# Substitutions in an antibody Fv against ApaG

The target is protein ApaG from Vibrio atlanticus. Its binding site spans several strands and their neighbouring loops. All structures and binding effects described here are computed, and none has been measured.

Target sequence: MDISTPCIKCQVHSKYIEEQSEPSKNRYVFAYIITIKNLSKTTVQLMSRSWLITDSNGKQLTIEGDGVVGQQPVIEANDEYTYTSGTVIETPVGVMQGHYVMTDHKGIDFITEVDPFRLAIPNILN

Starting Fv: VH: QVQLVQSGAEVKKPGASVKVSCKASGYTFISYGIHWVRQAPGQGLEWMGYIYPGDGKTKYNEKFKGKATMTSDTSASTAYMELSSLRSDDTAVYYCARTDKGSDSLLYWGQGTTVTVSS VL: DIVMTQSPSTLSASVGDRVTITCKASQSIVNSVAWYQQKPGKAPKLLISDFGKLQSGVPSRFSGSGSGTEFTLTISSLQPDDFATYFCQQNYKGVSTFGQGTKLEIK

Computed backbone of the complex, before any changes:
């Protein structure tokens, strides 16, 4: 690892929100809980996010915006930041992926990729 | 502990301007947007917009574009909201607010600044 | 912009009653409805945040629910301290709007 390049790890847990969903109207609501871990020795700041959400019909939605949940968190060395947000898809299963734009302690932008993660209702029948 | 302390009440004549301050303490100032919310007498809450102090980016409710200007001074941990060309219907309480960690819900509120515009 | 239409405008109820306050969004939204209590002369107080999360120190008689275009705040057993005005707020896509408020009067 380049000593000037921050090491950031993202851990994602998704959760189907049954009480806010309406399957009869093809409305499936998911929360996603993201923990962003700064494994480097220097401070970073999250500046923006970009998401691609793909449902089982191949329908895609792109979401971009400044910060996350109204914040541009400063994440100290060896610390983490957790937030919850949500999305709706028209199928019981989908995939979400994307990236954050972050700045390092020198104010230089870098990309942190978020591996694709599944949005799925519990007990999916095959 | 997170605190937002606003500047004191203002009485202005129509056509003047006013600049309300919001001094933040107890957290990393550049981590959170500062939102501004107004409440006219006997009326509900009206979101005006926010500023991210870290990079100065703003988002305005369209109603307040050209009326309100949001700025910040990171060295003073202070956000500002300036209203120009004041009219009597700008009379209101103006709040600054900050989100809860990891949420876009407004958990911390300033005490409010009353701006009165009268001839 | 998304308009949040709150009903009723005024609600009179007795201690112990179950009350429900509704907000309707002008278009379908996801996860960004919060509920606030405001007492005269005070800043609003956050009660319920994203996905019905009850804020620390808020009594368990308060709950939030709903999805799409329709969202509710429920007080399961009204107490004298619950006299206040209540607001919903949406934050979809970085633009926020409040409902016009519901004044809850205790008989």
């Amino acid at each position: 690892m380049d000593i000037s390049t921050p090491c950031i790890k993202c851990q994602v847990h998704s959760k189907y929100i049954e009480e806010q969903s309406e399957p009869s109207k093809n409305r499936y609501v998911f929360a996603y809980i993201i923990t962003i871990k700064n494994l480097s020795k220097t401070t970073v700041q999250l500046m923006s996010r970009s998401w691609l959400i793909t449902d089982s019909n191949g329908k895609q939605l792109t979401i971009e915006g400044d910060g996350v949940v109204g914040q541009q968190p400063v994440i100290e060395a060896n610390d983490e930041y957790t937030y919850t947000s949500g999305t709706v898809i028209e199928t019981p299963v989908g995939v979400m992926q994307g990236h954050y734009v972050m700045t390092d302690h020198k104010g230089i932008d870098f990309i942190t990729e978020v591996d694709p993660f599944r949005l799925a209702i519990p007990n999916i029948l095959n | 502990q997170v605190q937002l302390v606003q500047s004191g009440a203002e009485v202005k004549k129509p056509g003047a301007s006013v600049k309300v301050s919001c001094k933040a303490s107890g957290y990393t100032f550049i981590s959170y947007g500062i939102h501004w919310v107004r409440q006219a007498p006997g009326q509900g809450l009206e979101w005006m917009g926010y500023i991210y102090p870290g990079d100065g980016k703003t988002k305005y409710n369209e109603k307040f574009k050209g009326k309100a200007t949001m700025t910040s001074d990171t060295s003073a941990s202070t956000a500002y909201m300036e209203l120009s060309s004041l009219r009597s219907d700008d009379t209101a309480v103006y709040y600054c607010a900050r989100t809860d960690k990891g949420s876009d819900s407004l958990l911390y509120w300033g005490q409010g600044t009353t701006v009165t515009v009268s001839s | 912009d998304i308009v949040m239409t709150q009903s009723p405008s005024t609600l009179s109820a007795s201690v112990g009653d179950r009350v429900t306050i509704t907000c309707k969004a002008s278009q379908s939204i996801v996860n960004s409805v919060a509920w606030y209590q405001q007492k005269p002369g005070k800043a609003p107080k956050l009660l319920i945040s994203d996905f019905g999360k009850l804020q620390s120190g808020v009594p368990s008689r308060f709950s939030g629910s709903g999805s799409g275009t329709e969202f509710t705040l429920t007080i399961s057993s009204l107490q004298p301290d619950d006299f206040a005005t209540y607001f919903c707020q949406q934050n979809y896509k970085g633009v926020s709007t409040f409902g016009q408020g519901t004044k809850l009067e205790i008989k």

Numbering runs sequentially along each chain and follows no antibody scheme. In the starting model, the heavy-chain CDRs gather around the target loop from V69 to V74, while the light chain lies against target T84 to V88 and reaches R27. Each candidate is compared with the parent sequence, meaning the best design up to that point.

## Heavy-chain S31H and light-chain D50Q

Heavy-chain S31H with light-chain D50Q scores below the parent sequence. In CDR-H1, histidine keeps serine's hydrogen bonds to the backbone of target Q72 and V74 and adds packing against P73 and V74. However, heavy-chain T28 and I30 lose contact with target V74, suggesting that the ring displaces its neighbours. The CDR-L2 glutamine only grazes the target, and neither substitution can be blamed alone.

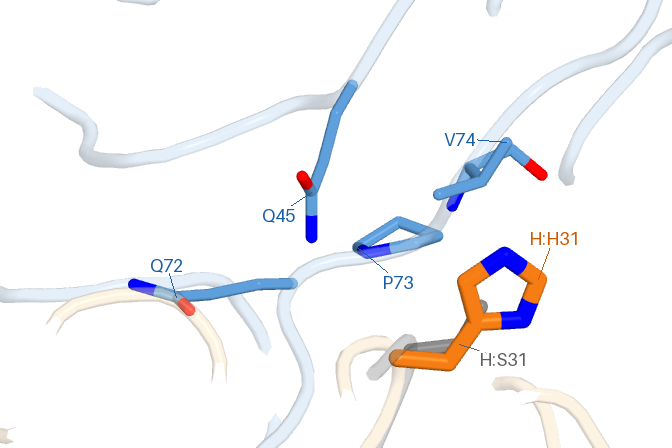
Heavy-chain S31H beside target Q72, P73 and V74, with the old side chain gray, the new one orange and target residues blue. In every panel, a dashed line is a polar contact in that particular model; the text counts only contacts that most of the models share.

## Light-chain G94D

Light-chain G94D gives a large predicted gain and is carried forward. The CDR-L3 glycine has no stable contact, whereas aspartate forms a salt bridge with target R49. Pairing that arginine with an opposite charge probably explains the gain. Elsewhere, heavy-chain G102 trades its backbone hydrogen bond to target Y81 for one with the backbone of T84.

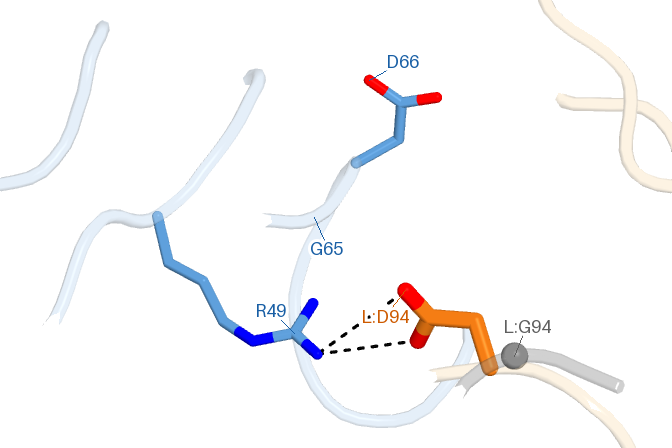
Light-chain G94D with target R49, G65 and D66.

## Heavy-chain Y52L and D55S

With heavy-chain Y52L and D55S in CDR-H2, predicted binding is stronger, and both enter the parent sequence. Leucine gives up tyrosine's hydrogen bonds to the target backbone but still rests against D66 and Q72. Serine loses aspartate's contact with target M47 and bonds to Q72 through both backbone and side chain. Removing a negative charge near target D66 may also help, though the individual contributions are unresolved.

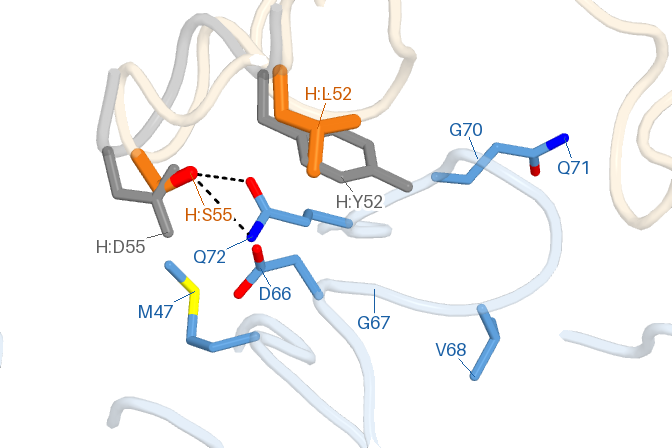
Heavy-chain Y52L and D55S among target M47, D66, Q71 and Q72.

## Heavy-chain G102Y and light-chain I29N

Combining heavy-chain G102Y and light-chain I29N is predicted to be neutral, so the parent sequence stays. The CDR-H3 tyrosine lies against target T82 and keeps the backbone bond with T84, while the bond to Q71 passes to heavy-chain K101. Similarly, the backbone bond to target R27 moves from light-chain position 29 to 28. These exchanges may roughly balance.

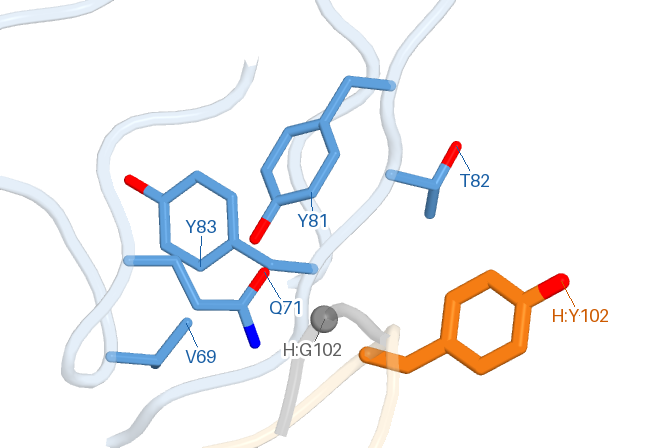
Heavy-chain G102Y near target Q71, Y81 and T82.

## Heavy-chain I30T

Heavy-chain I30T is predicted to be deleterious and is dropped. The backbone hydrogen bond to target Q45 survives, but the packing against V74 disappears. Threonine is shorter and more polar than isoleucine, and probably covers that valine less well.

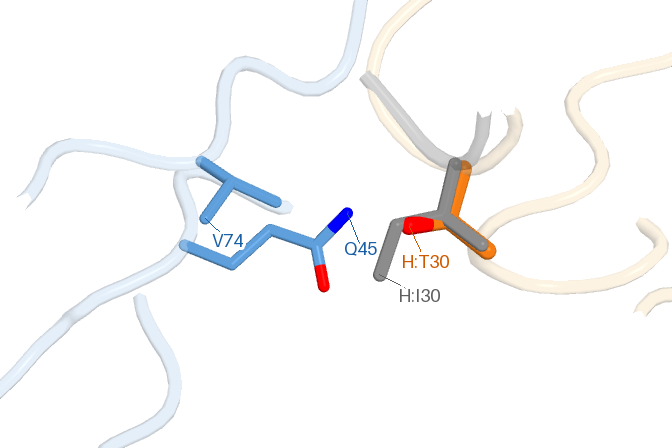
Heavy-chain I30T with target Q45 and V74.

## Heavy-chain T99D, K101E and D104A

Heavy-chain T99D, K101E and D104A together bring a large predicted loss and are not kept. The original CDR-H3 residues hydrogen-bond to target Q71 and contact Y81 and V69, respectively. The candidate cannot be placed reliably, so its contacts offer no explanation. Burying new acidic groups at the centre of the interface is one possible cost.

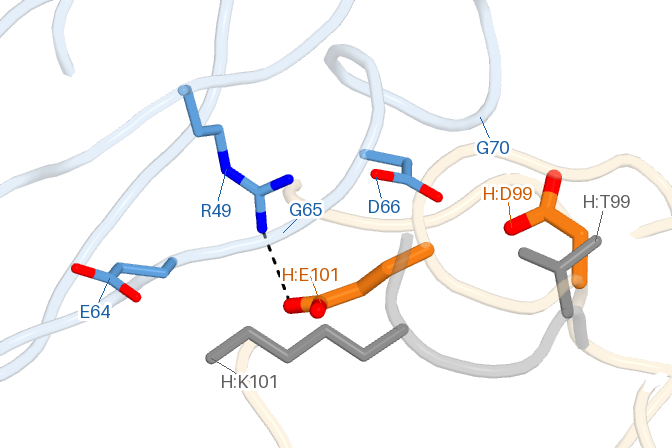
Heavy-chain K101E and T99D near target R49, E64 and D66, with the old binder laid onto the new pose.

## Heavy-chain S103T and light-chain V30I

The candidate with heavy-chain S103T and light-chain V30I scores level with the parent sequence, which is retained. Heavy-chain position 103 bonds to target Q71 through its backbone with either side chain. The CDR-L1 isoleucine stays against target G86 and T87 and exchanges V88 for V29. Both substitutions largely preserve the local chemistry.

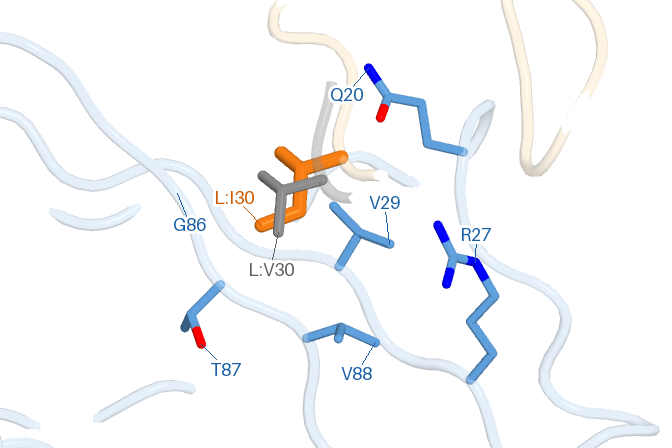
Light-chain V30I beside target V29, G86, T87 and V88.

## Heavy-chain G102M

Heavy-chain G102M makes predicted binding much weaker and is rejected. Methionine touches target T82, but glycine's backbone bonds to Q71 and T84 are lost, as is the bond from heavy-chain T99 to target Q71. Making room for the side chain appears to disturb the close fit of CDR-H3.

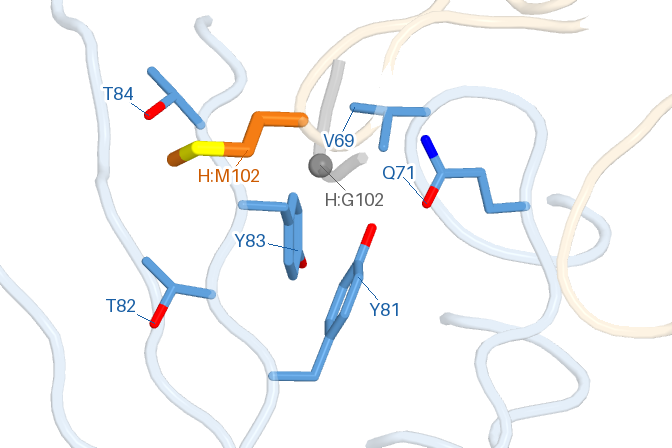
Heavy-chain G102M with target Q71, T82 and T84.

## Heavy-chain T99N, D100Q and D104A

Heavy-chain T99N, D100Q and D104A are jointly predicted to be beneficial and join the parent sequence. Asparagine replaces threonine's hydrogen bond to target Q71 with packing against G70 and Q71. Glutamine keeps the backbone bond to target Q71, and alanine keeps the contact with V69. Neither aspartate has a salt bridge to the target, so removing them may lower the cost of burying the loop, although no substitution is isolated here.

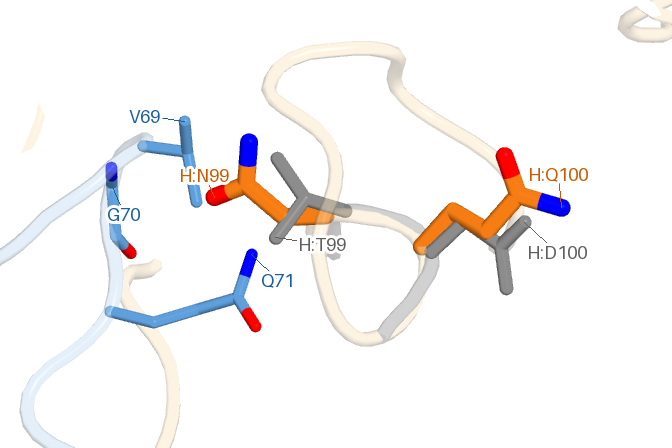
Heavy-chain T99N and D100Q beside target V69, G70 and Q71.

## Heavy-chain L52Q

Heavy-chain L52Q scores below the parent sequence, so leucine stays. Glutamine adds a hydrogen bond to the backbone of target D66 but loses contact with G70, and heavy-chain A104 comes away from target V69. The bond apparently does not repay the lost nonpolar packing. Tyrosine also bonds to that backbone and is dispensable in the earlier CDR-H2 pair.

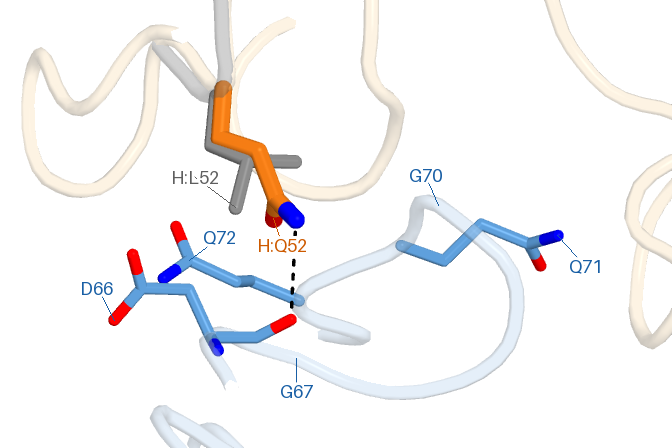
Heavy-chain L52Q with target D66, G70 and Q72.

## Heavy-chain K57Y and N99S, light-chain K93I

Heavy-chain K57Y and N99S with light-chain K93I are predicted to be harmless, but offer no gain and are not adopted. Tyrosine lies against target D66 as lysine does, and serine swaps asparagine's packing for a hydrogen bond to Q71. The CDR-L3 isoleucine newly reaches target I63, while heavy-chain S55 loses its backbone bond to target Q72. Small effects may be cancelling.

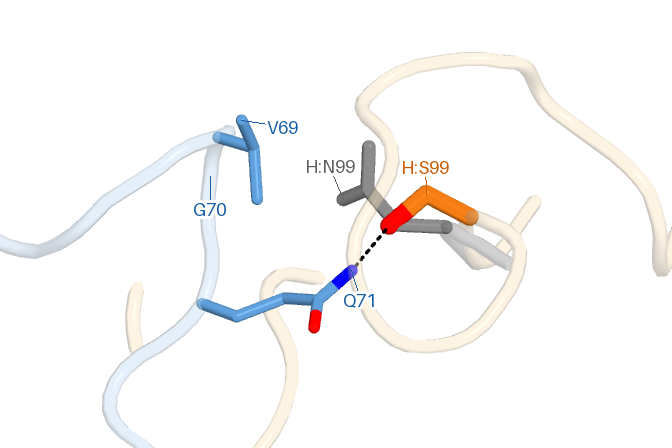
Heavy-chain N99S near target V69, G70 and Q71.

## Heavy-chain S55T and N99T, light-chain N31L

Heavy-chain S55T and N99T with light-chain N31L produce a predicted loss, leaving the parent sequence unchanged. Heavy-chain position 55 loses its hydrogen bonds to target Q72, and position 99 returns from packing to bonding with target Q71. The CDR-L1 leucine gains contacts with target Q20, A31 and S85. The lost bonds to target Q72 are a plausible cause, though the other substitutions may contribute.

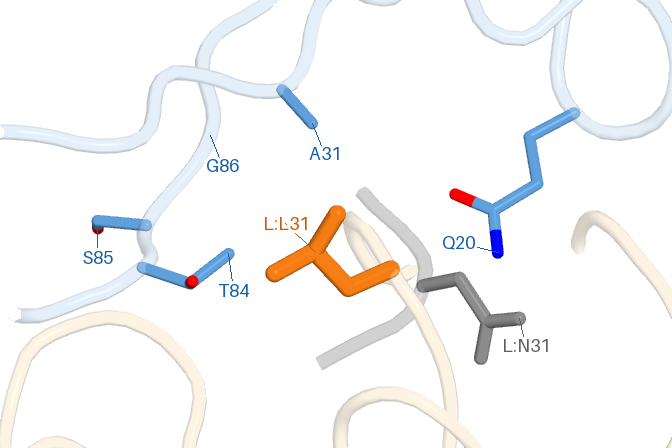
Light-chain N31L among target Q20, A31 and S85.

## Heavy-chain S55Q and K101H, light-chain K93I

Heavy-chain S55Q and K101H with light-chain K93I leave predicted binding about the same and are not carried forward. Unlike threonine at that position, glutamine keeps a hydrogen bond to target Q72, and it also packs against M47. Histidine takes over lysine's contact with target Y81. Isoleucine again meets target I63 without a net benefit.

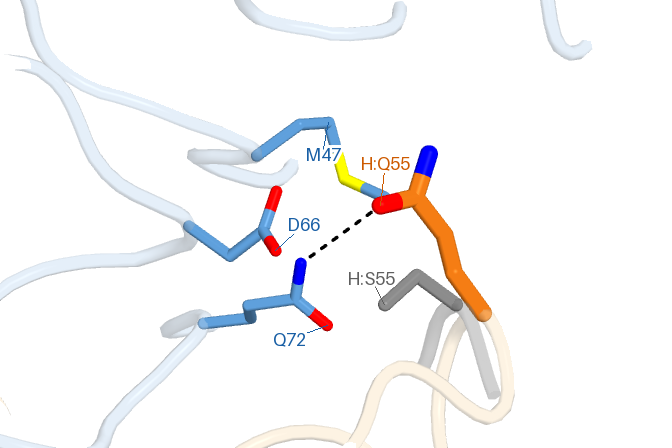
Heavy-chain S55Q with target M47, D66 and Q72.

## Heavy-chain G102V, light-chain S28Q and Y92T

Heavy-chain G102V with light-chain S28Q and Y92T scores far below the parent sequence and is discarded. Beforehand, the glycine bonds to target Q71 and T84, the serine bonds to R27, and the tyrosine has no lasting target contact. The new pose is too uncertain to interpret. A branched valine may fit CDR-H3 poorly, but the light-chain substitutions could also matter.

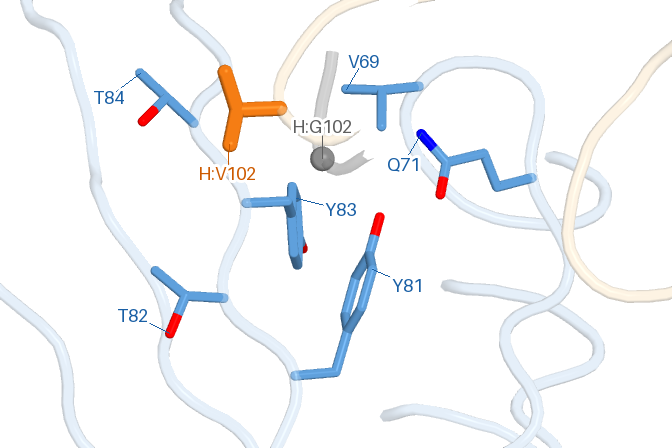
Heavy-chain G102V near target Q71, Y81 and T84.

## Heavy-chain N99T and G102Y

Pairing heavy-chain N99T with G102Y is predicted to be very harmful, and neither is kept. Threonine regains its bond to target Q71, but tyrosine only brushes the surface and loses glycine's backbone bonds to Q71 and T84. Heavy-chain S103 also releases target Q71. The earlier, neutral tyrosine candidate has the same threonine yet retains the bond to target T84, so tolerance seems to depend on other residues, perhaps heavy-chain positions 100 and 104.

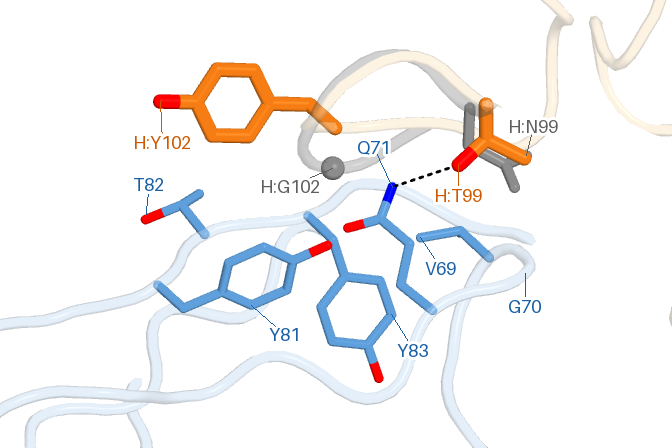
Heavy-chain G102Y and N99T beside target G70, Q71, Y81 and T82.

## Heavy-chain S31I and G102Q

With heavy-chain S31I and G102Q, predicted binding is far weaker, and the parent sequence stands. No dependable pose emerges to show why. Isoleucine lacks the hydroxyl that bonds to the backbone of target V74, and glutamine adds bulk where glycine approaches target Q71 and T84, so either could contribute.

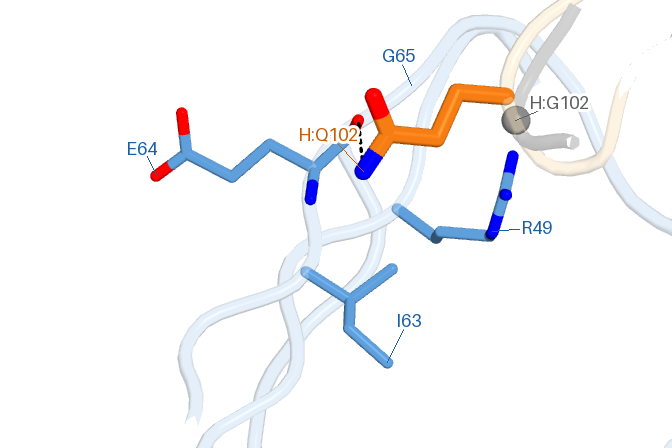
Heavy-chain G102Q near target R49, I63 and E64, with the old binder laid onto the new pose.

## The best design and what the predictions favor

The best design carries light-chain G94D and heavy-chain Y52L, D55S, T99N, D100Q and D104A. Its predicted binding is far stronger than that of the starting Fv, and its interface is modelled with confidence.

Final Fv: VH: QVQLVQSGAEVKKPGASVKVSCKASGYTFISYGIHWVRQAPGQGLEWMGYILPGSGKTKYNEKFKGKATMTSDTSASTAYMELSSLRSDDTAVYYCARNQKGSASLLYWGQGTTVTVSS VL: DIVMTQSPSTLSASVGDRVTITCKASQSIVNSVAWYQQKPGKAPKLLISDFGKLQSGVPSRFSGSGSGTEFTLTISSLQPDDFATYFCQQNYKDVSTFGQGTKLEIK

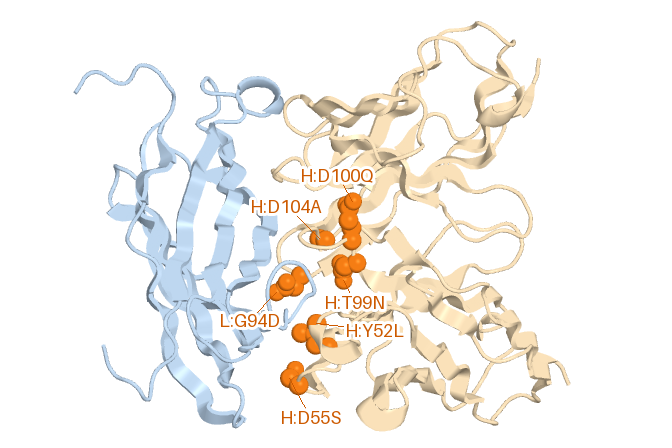
The whole final complex, with the target pale blue, the binder pale orange and side chains that differ from the start as orange spheres.

The predictions favor a heavy chain that holds target G70, Q71 and Q72 largely through backbone hydrogen bonds. Glycine is the safest residue at heavy-chain position 102, which also pairs with target T84. Every candidate replacing it suffers a large predicted loss, except the one seen to preserve that pairing. The preferred CDR-H3 has uncharged residues at heavy-chain positions 99, 100 and 104.

Around this core, the models favor hydrophobic side chains at heavy-chain position 30, against target V74, and position 52, against target D66, G70 and Q72. Serine suits heavy-chain position 31, and position 55 appears to need a hydrogen bond to target Q72. The clearest single predicted gain comes from aspartate at light-chain position 94, opposite target R49. Light-chain S28, V30 and F51 supply further contacts, though none is varied alone.

The predictions argue against bulk at heavy-chain position 102, polar replacements for the aliphatic residues at heavy-chain positions 30 and 52 and, less certainly, new acidic residues in CDR-H3.